Client: Here is a coil-containing protein from an unclassified Caudoviricetes virus, with a 67-residue minibinder designed against it.

Target: MKKKGKTPEALKNRPTITERILPYYQGWNLLDTRRQFNDTGAQPSSISDILEVGRLLIGTETDDLYDFCSIYVIVEAAVLKELAEERKREIEKAKRKQKHG

Starting design: MDANEKIELALQLGEIIAYRKGKPISKEEKKRILEQLKEHVQEHGGDGDDDYKEFIKALDDEIKELE

Predicted complex (target, then binder):
Amino acid sequence: MKKKGKTPEALKNRPTITERILPYYQGWNLLDTRRQFNDTGAQPSSISDILEVGRLLIGTETDDLYDFCSIYVIVEAAVLKELAEERKREIEKAKRKQKHG
Amino acid sequence: MDANEKIELALQLGEIIAYRKGKPISKEEKKRILEQLKEHVQEHGGDGDDDYKEFIKALDDEIKELE
């Protein structure tokens, strides 16, 4: 039932960038350029930085900024967790390579 | 912004970011986004009205569909 209207296949080749999503995507690009890294990997953006970017891209409306910040934080956490999993996999490969070689 | 719009925006943003990196968004990444959204709503509280319950149900239904 639910796969009919929301199937990922409709977005498989090229995601649609609507007016609604555009400031979120622009926010990611700006914040990702400034991203800090440490020994554990890429670090999440601070709330201050997200709000600063949100004020630039969305404006000063409190409800709109709250939506921007909460959605961005959620998606960023998921993306960074995926990067962390990929990093772990690369470290494991390197360990196996050392033991093989 | 209503619950369905928030879900759709979060998934769309995740998909755009994955596409930019040259990878299609995985079911695991979509599930992770939805689980984080659910956790956020539960921690920061709806007022316990019917809209909150429908939001949690919508998230649970979407997560189940990815499994």
């Amino acid at each position: 039932m639910k796969k009919k209207g929301k199937t990922p296949e409709a977005l498989k080749n090229r995601p649609t960038i609507t007016e609604r999503i555009l400031p979120y995507y622009q926010g990611w690009n700006l914040l990702d350029t400034r991203r800090q890294f440490n020994d554990t990997g890429a670090q999440p953006s601070s709330i201050s930085d997200i709000l600063e970017v949100g004020r630039l891209l969305i404006g000063t409306e409190t409800d709109d900024l709250y939506d921007f910040c909460s959605i961005y934080v959620i998606v960023e956490a998921a993306v960074l967790k995926e990067l962390a999993e990929e990093r772990k996999r690369e470290i494991e490969k390197a360990k196996r390579k050392q033991k093989h070689g | 912004m209503d619950a369905n719009e928030k879900i759709e925006l979060a998934l769309q943003l995740g998909e755009i970011i994955a596409y930019r990196k040259g990878k299609p968004i995985s079911k695991e990444e979509k599930k992770r986004i939805l689980e984080q959204l659910k956790e956020h709503v539960q921690e920061h509280g709806g007022d316990g009205d019917d809209d909150y319950k429908e939001f949690i149900k919508a998230l649970d239904d979407e997560i189940k569909e990815l499994e």

How does the binder sit?

Consultant: All structures and outcomes here are computed, and none is measured. The binder's first helix lays Leu9, Leu13, Ile16 and Ile17 across a largely hydrophobic target surface that includes Ile21, Tyr24, Tyr25, Trp28, Val75 and Val79. Its second helix runs along target Ile74, Ala78, Lys81 and Glu82. Each mutant is compared with the parent, the best design so far.

Client: What do the binder swaps Glu15→Tyr and Tyr19→Val do?

Consultant: That mutant ranks far worse. Tyr19 lies against the target's Asn13–Pro15 loop, which Glu15 only grazes. Valine may be too short to replace the ring, but the mutant has no reliable pose to inspect.

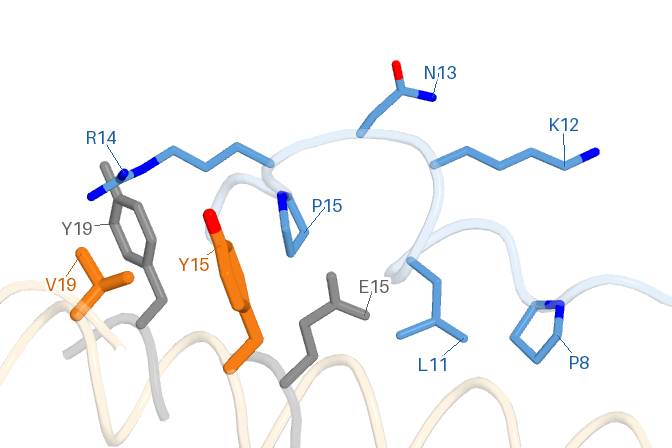
Glu15→Tyr and Tyr19→Val by target Asn13, Arg14 and Pro15, with old side chains gray, new ones orange and target residues blue. Throughout, dashed lines are the polar contacts of just the one model drawn; the description keeps to bonds found in a majority of the models.

Client: And Asp61→Gly with Glu65→Ser?

Consultant: It comes out about level, so the parent stays. Both positions are in the third helix, without lasting target contact before or after.

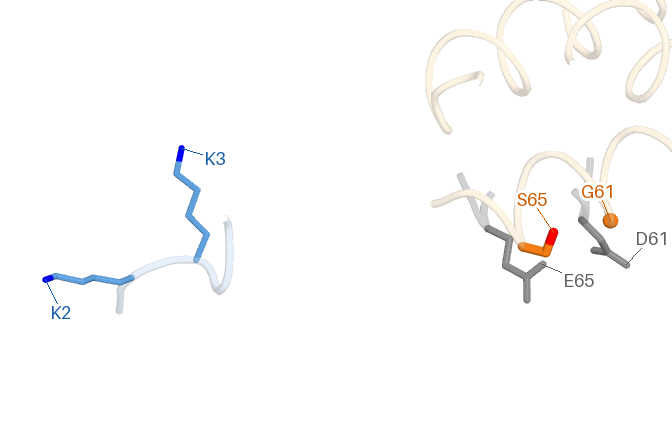
Asp61→Gly and Glu65→Ser, with target Lys2 and Lys3.

Client: What about Ile33→Met with Asp61→Gln?

Consultant: This ranks worse. Ile33 rests on target Ala78, whereas the more flexible methionine finds no stable partner. Position 61 stays off the interface, making the lost packing the likelier cause.

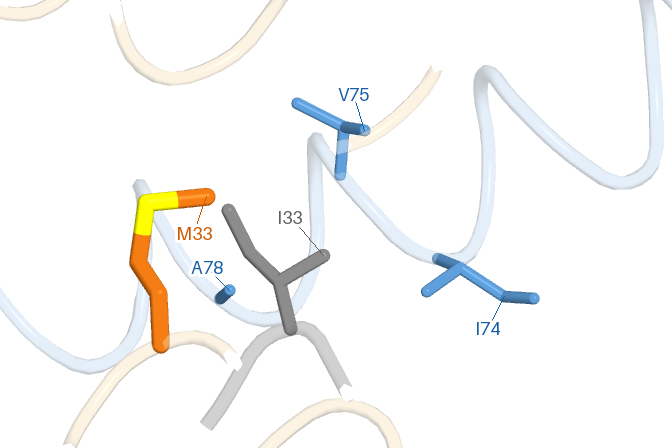
Ile33→Met near target Ile74, Val75 and Ala78.

Client: How does Glu29→Tyr with Leu37→Ile fare?

Consultant: It comes out ahead in the prediction and becomes the parent. Tyrosine keeps Glu29's contact with target Glu82 while removing a like-charge pairing. Ile37 retains target Ile74 and adds Ala78. Either could help, and the pose also shifts, breaking binder Lys6's salt bridge to target Asp67.

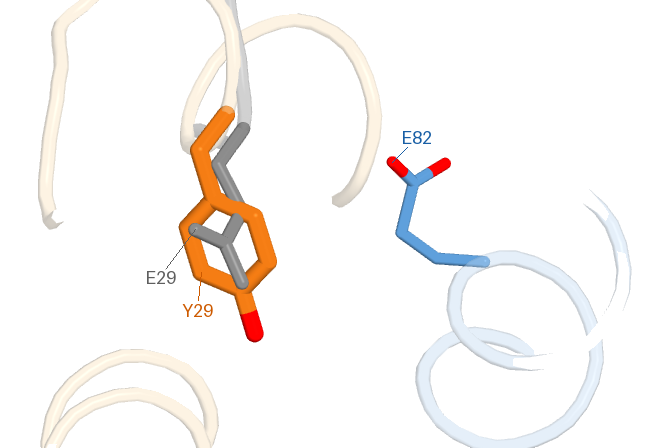
Glu29→Tyr beside target Glu82, with the old binder overlaid on the new pose.

Client: On that parent, what about Ile16→Ala and Gln36→Leu?

Consultant: The mutant ranks far better, and both swaps carry forward. Ala16 keeps target Tyr25 but gives up Pro15, Ile17 and Ile21. Leu36 covers target Ala78 and Lys81 as glutamine does, and reaches Glu82 too. Less crowding at 16 or a nonpolar cover at 36 could explain it. Binder Arg32 also switches its salt bridge from target Glu82 to Glu85.

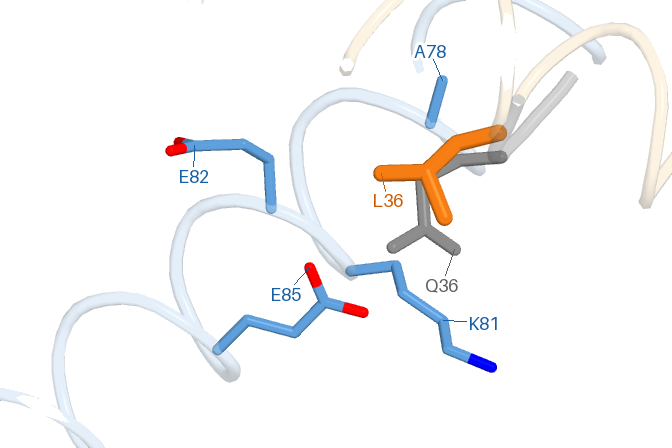
Gln36→Leu among target Ala78, Lys81, Glu82 and Glu85.

Client: Then Gln12→Glu with Ile17→Leu?

Consultant: It comes out far behind, although Glu12 gains a hydrogen bond to target Thr18 and a salt bridge to target Arg20. Binder Glu5 loses its own bridge to that arginine, and Leu17 trades target Val79 for Tyr25. The new polar contacts may not repay the altered packing.

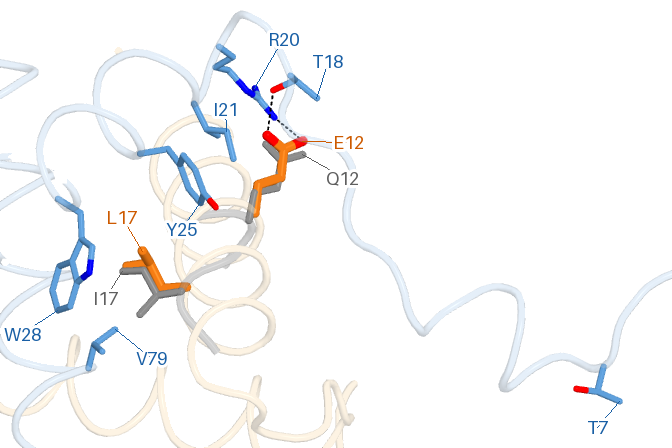
Gln12→Glu and Ile17→Leu near target Thr18, Arg20, Tyr25, Trp28 and Val79.

Client: What happens with Tyr29→Ile and Phe55→Tyr?

Consultant: The ranking is far worse. Ile29 still touches target Glu82, but Tyr55 loses the parent's contact with target Ile74, perhaps because a hydroxyl suits that greasy spot poorly. The pose moves, and binder Tyr19 leaves the target loop.

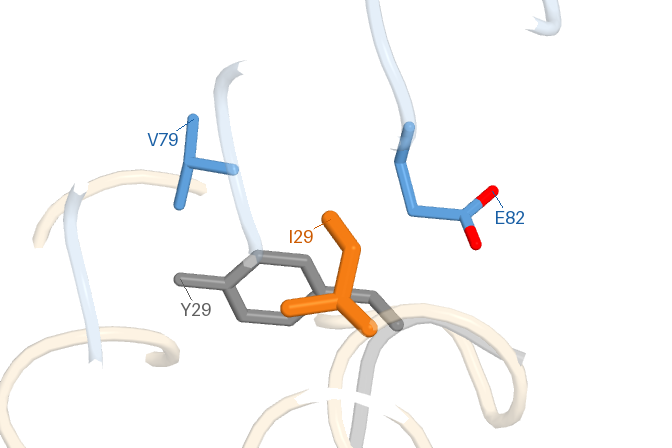
Tyr29→Ile near target Val79 and Glu82, with the old binder overlaid on the new pose.

Client: And in the binder's loop, Lys23→Ile with Pro24→Ser?

Consultant: That comes out behind. Lys23 forms salt bridges with target Glu82 and Glu86 while leaning on Leu83; isoleucine keeps only Leu83. Ser24 just brushes target Glu82, where proline has no steady contact. This acidic patch probably prefers a positive partner.

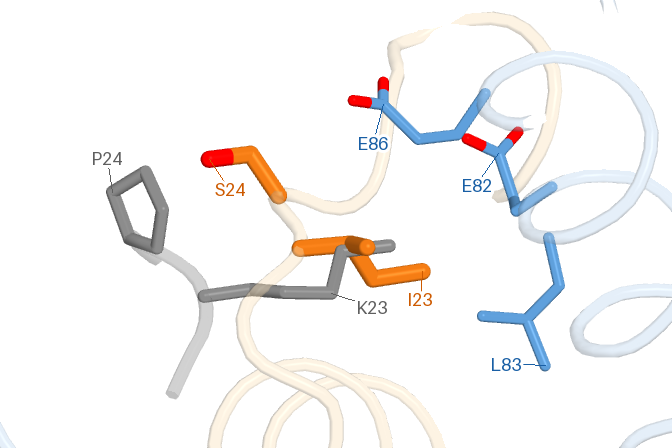
Lys23→Ile and Pro24→Ser by target Glu82, Leu83 and Glu86.

Client: How about Met1→Leu with Ala16→Lys?

Consultant: It ranks far worse. Position 1 moves from target Ile71 to Arg20. Lys16 touches target Ile21 as well as Tyr25, while binder Glu15 and Tyr19 lose the target loop. A long, charged side chain may crowd this nonpolar area.

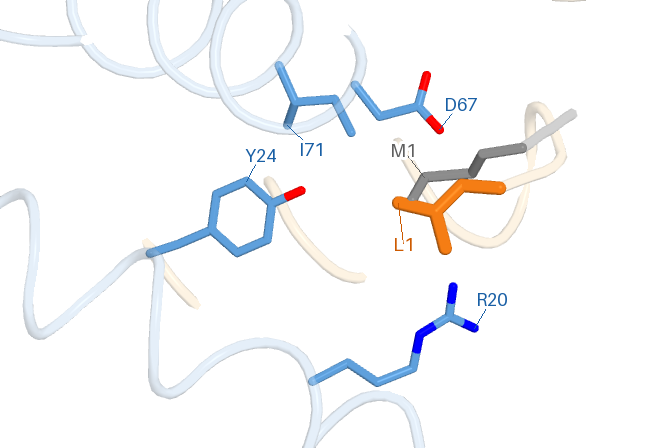
Met1→Leu near target Arg20, Tyr24, Asp67 and Ile71.

Client: What of Leu13→Phe with Tyr29→Leu?

Consultant: The prediction puts it far behind. Phe13 keeps target Tyr24, Tyr25 and Val75 and adds Trp28 and Tyr72. Leu29 still meets target Glu82, but binder Ile33 and Leu36 no longer do. The larger ring may wedge the second helix away, or Tyr29 may be missed.

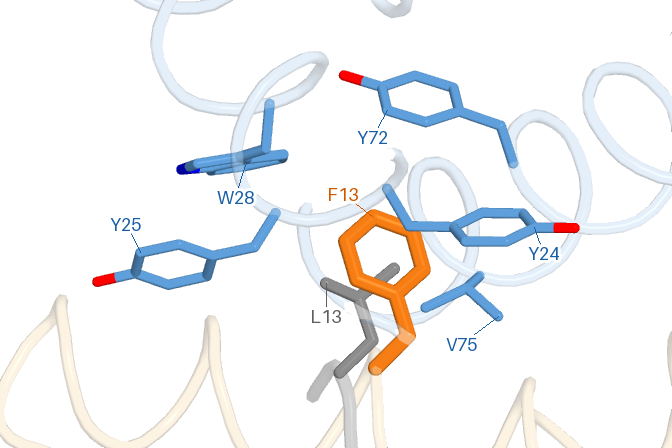
Leu13→Phe among target Tyr24, Tyr25, Trp28, Tyr72 and Val75.

Client: And Ile17→Pro with His40→Leu?

Consultant: This mutant ranks far worse and has no dependable pose. In the parent, Ile17 sits on target Trp28 and Val79, and His40 on target Ile74 and Ala77. Proline lacks the backbone NH that a helix uses, so it plausibly distorts the first helix.

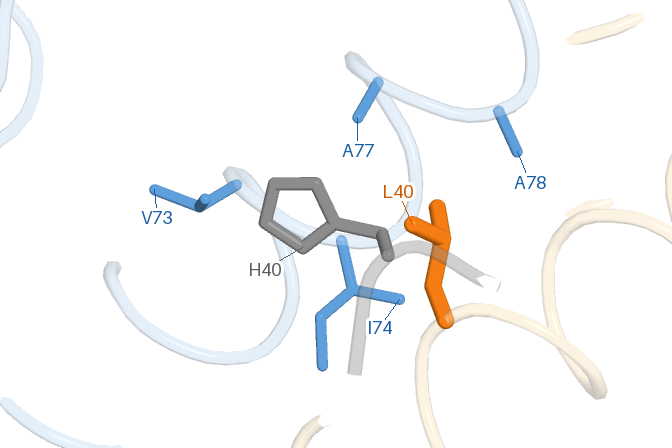
His40→Leu near target Val73, Ile74, Ala77 and Ala78.

Client: What do Met1→Ile and Phe55→Ile give?

Consultant: A far worse ranking. Position 1 exchanges target Ile71 for Asp67, and Ile55 loses target Ile74. Both new side chains are shorter, and may lack the reach for those hydrophobic partners.

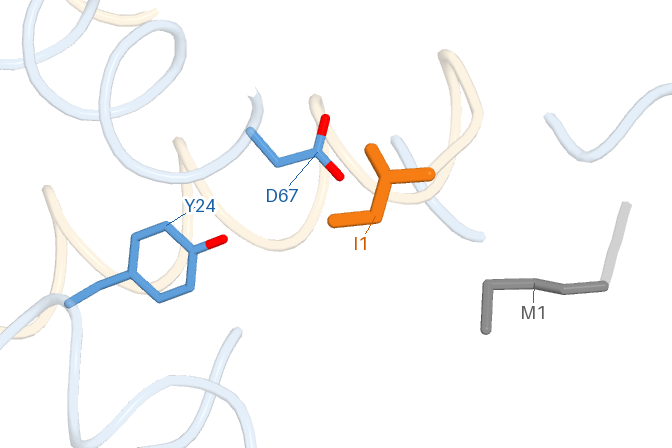
Met1→Ile near target Tyr24 and Asp67, with the old binder overlaid on the new pose.

Client: How do Ala10→Val and Leu36→Phe do?

Consultant: They come out far behind. Val10 presses on target Val75, which alanine hardly reaches, and Phe36 keeps leucine's partners. Binder Glu5 loses its salt bridge to target Arg20. Extra bulk may be responsible, but the contacts leave the size of the drop unexplained.

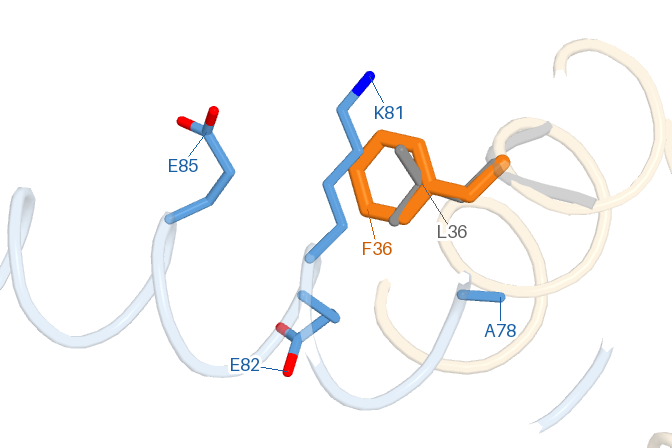
Leu36→Phe among target Ala78, Lys81, Glu82 and Glu85.

Client: What about Leu9→Ile with Ile17→Met?

Consultant: The pair ranks far worse. Ile9 touches the same target residues as leucine: Arg20, Ile21, Tyr24 and Ile71. Met17 keeps target Trp28 and Val79 and adds Val75. These contacts offer no clear cause, though side-chain shape may matter.

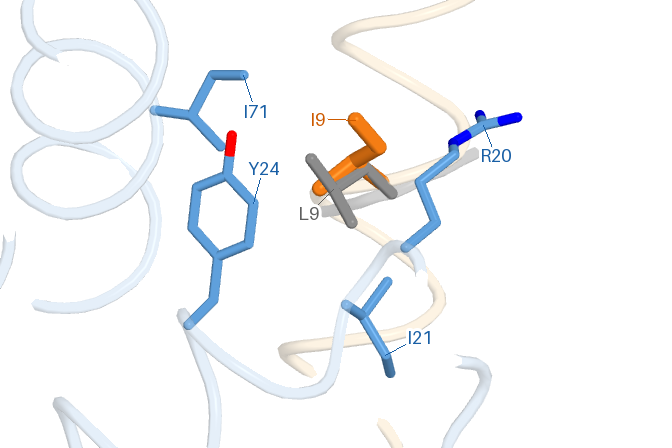
Leu9→Ile among target Arg20, Ile21, Tyr24 and Ile71.

Client: And Met1→Thr with Glu39→Leu?

Consultant: It comes out far behind in the prediction, with a shifted pose. Thr1 hydrogen-bonds to target Asp67 but abandons Ile71, and Leu39 cannot keep glutamate's salt bridge to target Lys81. Either loss could contribute.

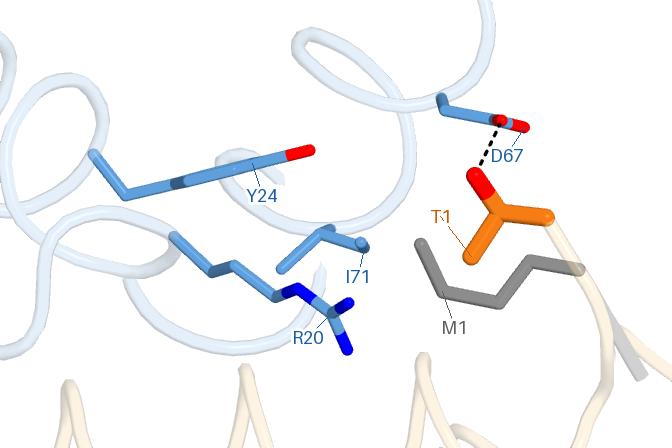
Met1→Thr near target Arg20, Tyr24, Asp67 and Ile71.

Client: What happens with Leu13→Val and Arg20→Lys?

Consultant: That ranks far worse. The smaller Val13 loses target Tyr25 and picks up Ile21. Binder Lys20 stays against target Tyr25 and Asn29 but lacks arginine's hydrogen bond to Asn29. Both swaps preserve the general chemistry, which suggests that exact fit counts here.

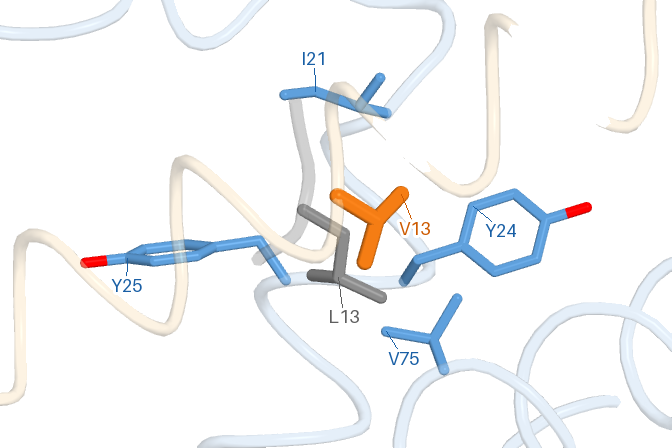
Leu13→Val among target Ile21, Tyr24, Tyr25 and Val75.

Client: Which design is best overall?

Consultant: The one carrying Ile16→Ala, Glu29→Tyr, Gln36→Leu and Leu37→Ile. It ranks far better than the start, with a confidently predicted interface.

Final design: MDANEKIELALQLGEAIAYRKGKPISKEYKKRILELIKEHVQEHGGDGDDDYKEFIKALDDEIKELE

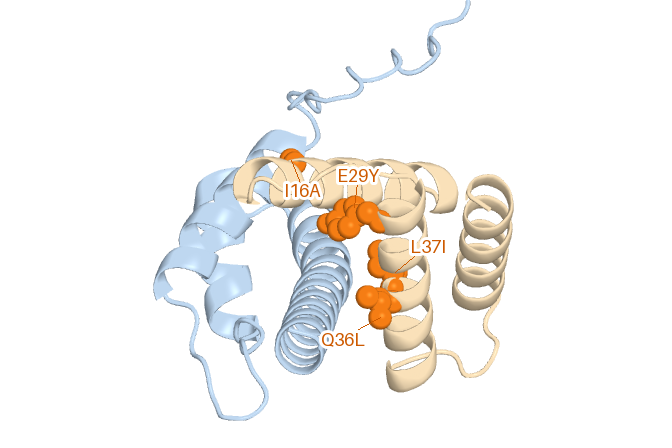
The final complex, with the target pale blue, the binder pale orange and side chains that differ from the start as orange spheres.

Client: So what does this target want from a binder?

Consultant: Swaps come in pairs, so each position's role is an inference. On the first helix, the predictions favor medium aliphatic side chains, Leu9, Leu13 and Ile17, over the target's hydrophobic patch, with a small Ala16 against target Tyr25. They also favor keeping Tyr19 on the target loop and binder Arg20 hydrogen-bonded to target Asn29.

Along the target's Ile74–Glu82 stretch, they favor nonpolar Ile33, Leu36, Ile37 and Phe55, with uncharged Tyr29 beside target Glu82. Met1 is preferred for reaching target Ile71. Around the rim, the best design matches charges: binder Glu5 with target Arg20, Lys23 with Glu82 and Glu86, Arg32 with Glu85, and Glu39 with Lys81.

The predictions argue against an acid facing target Glu82, proline within the first helix, added bulk at binder positions 13 and 16, and giving up hydrophobic packing for new polar contacts.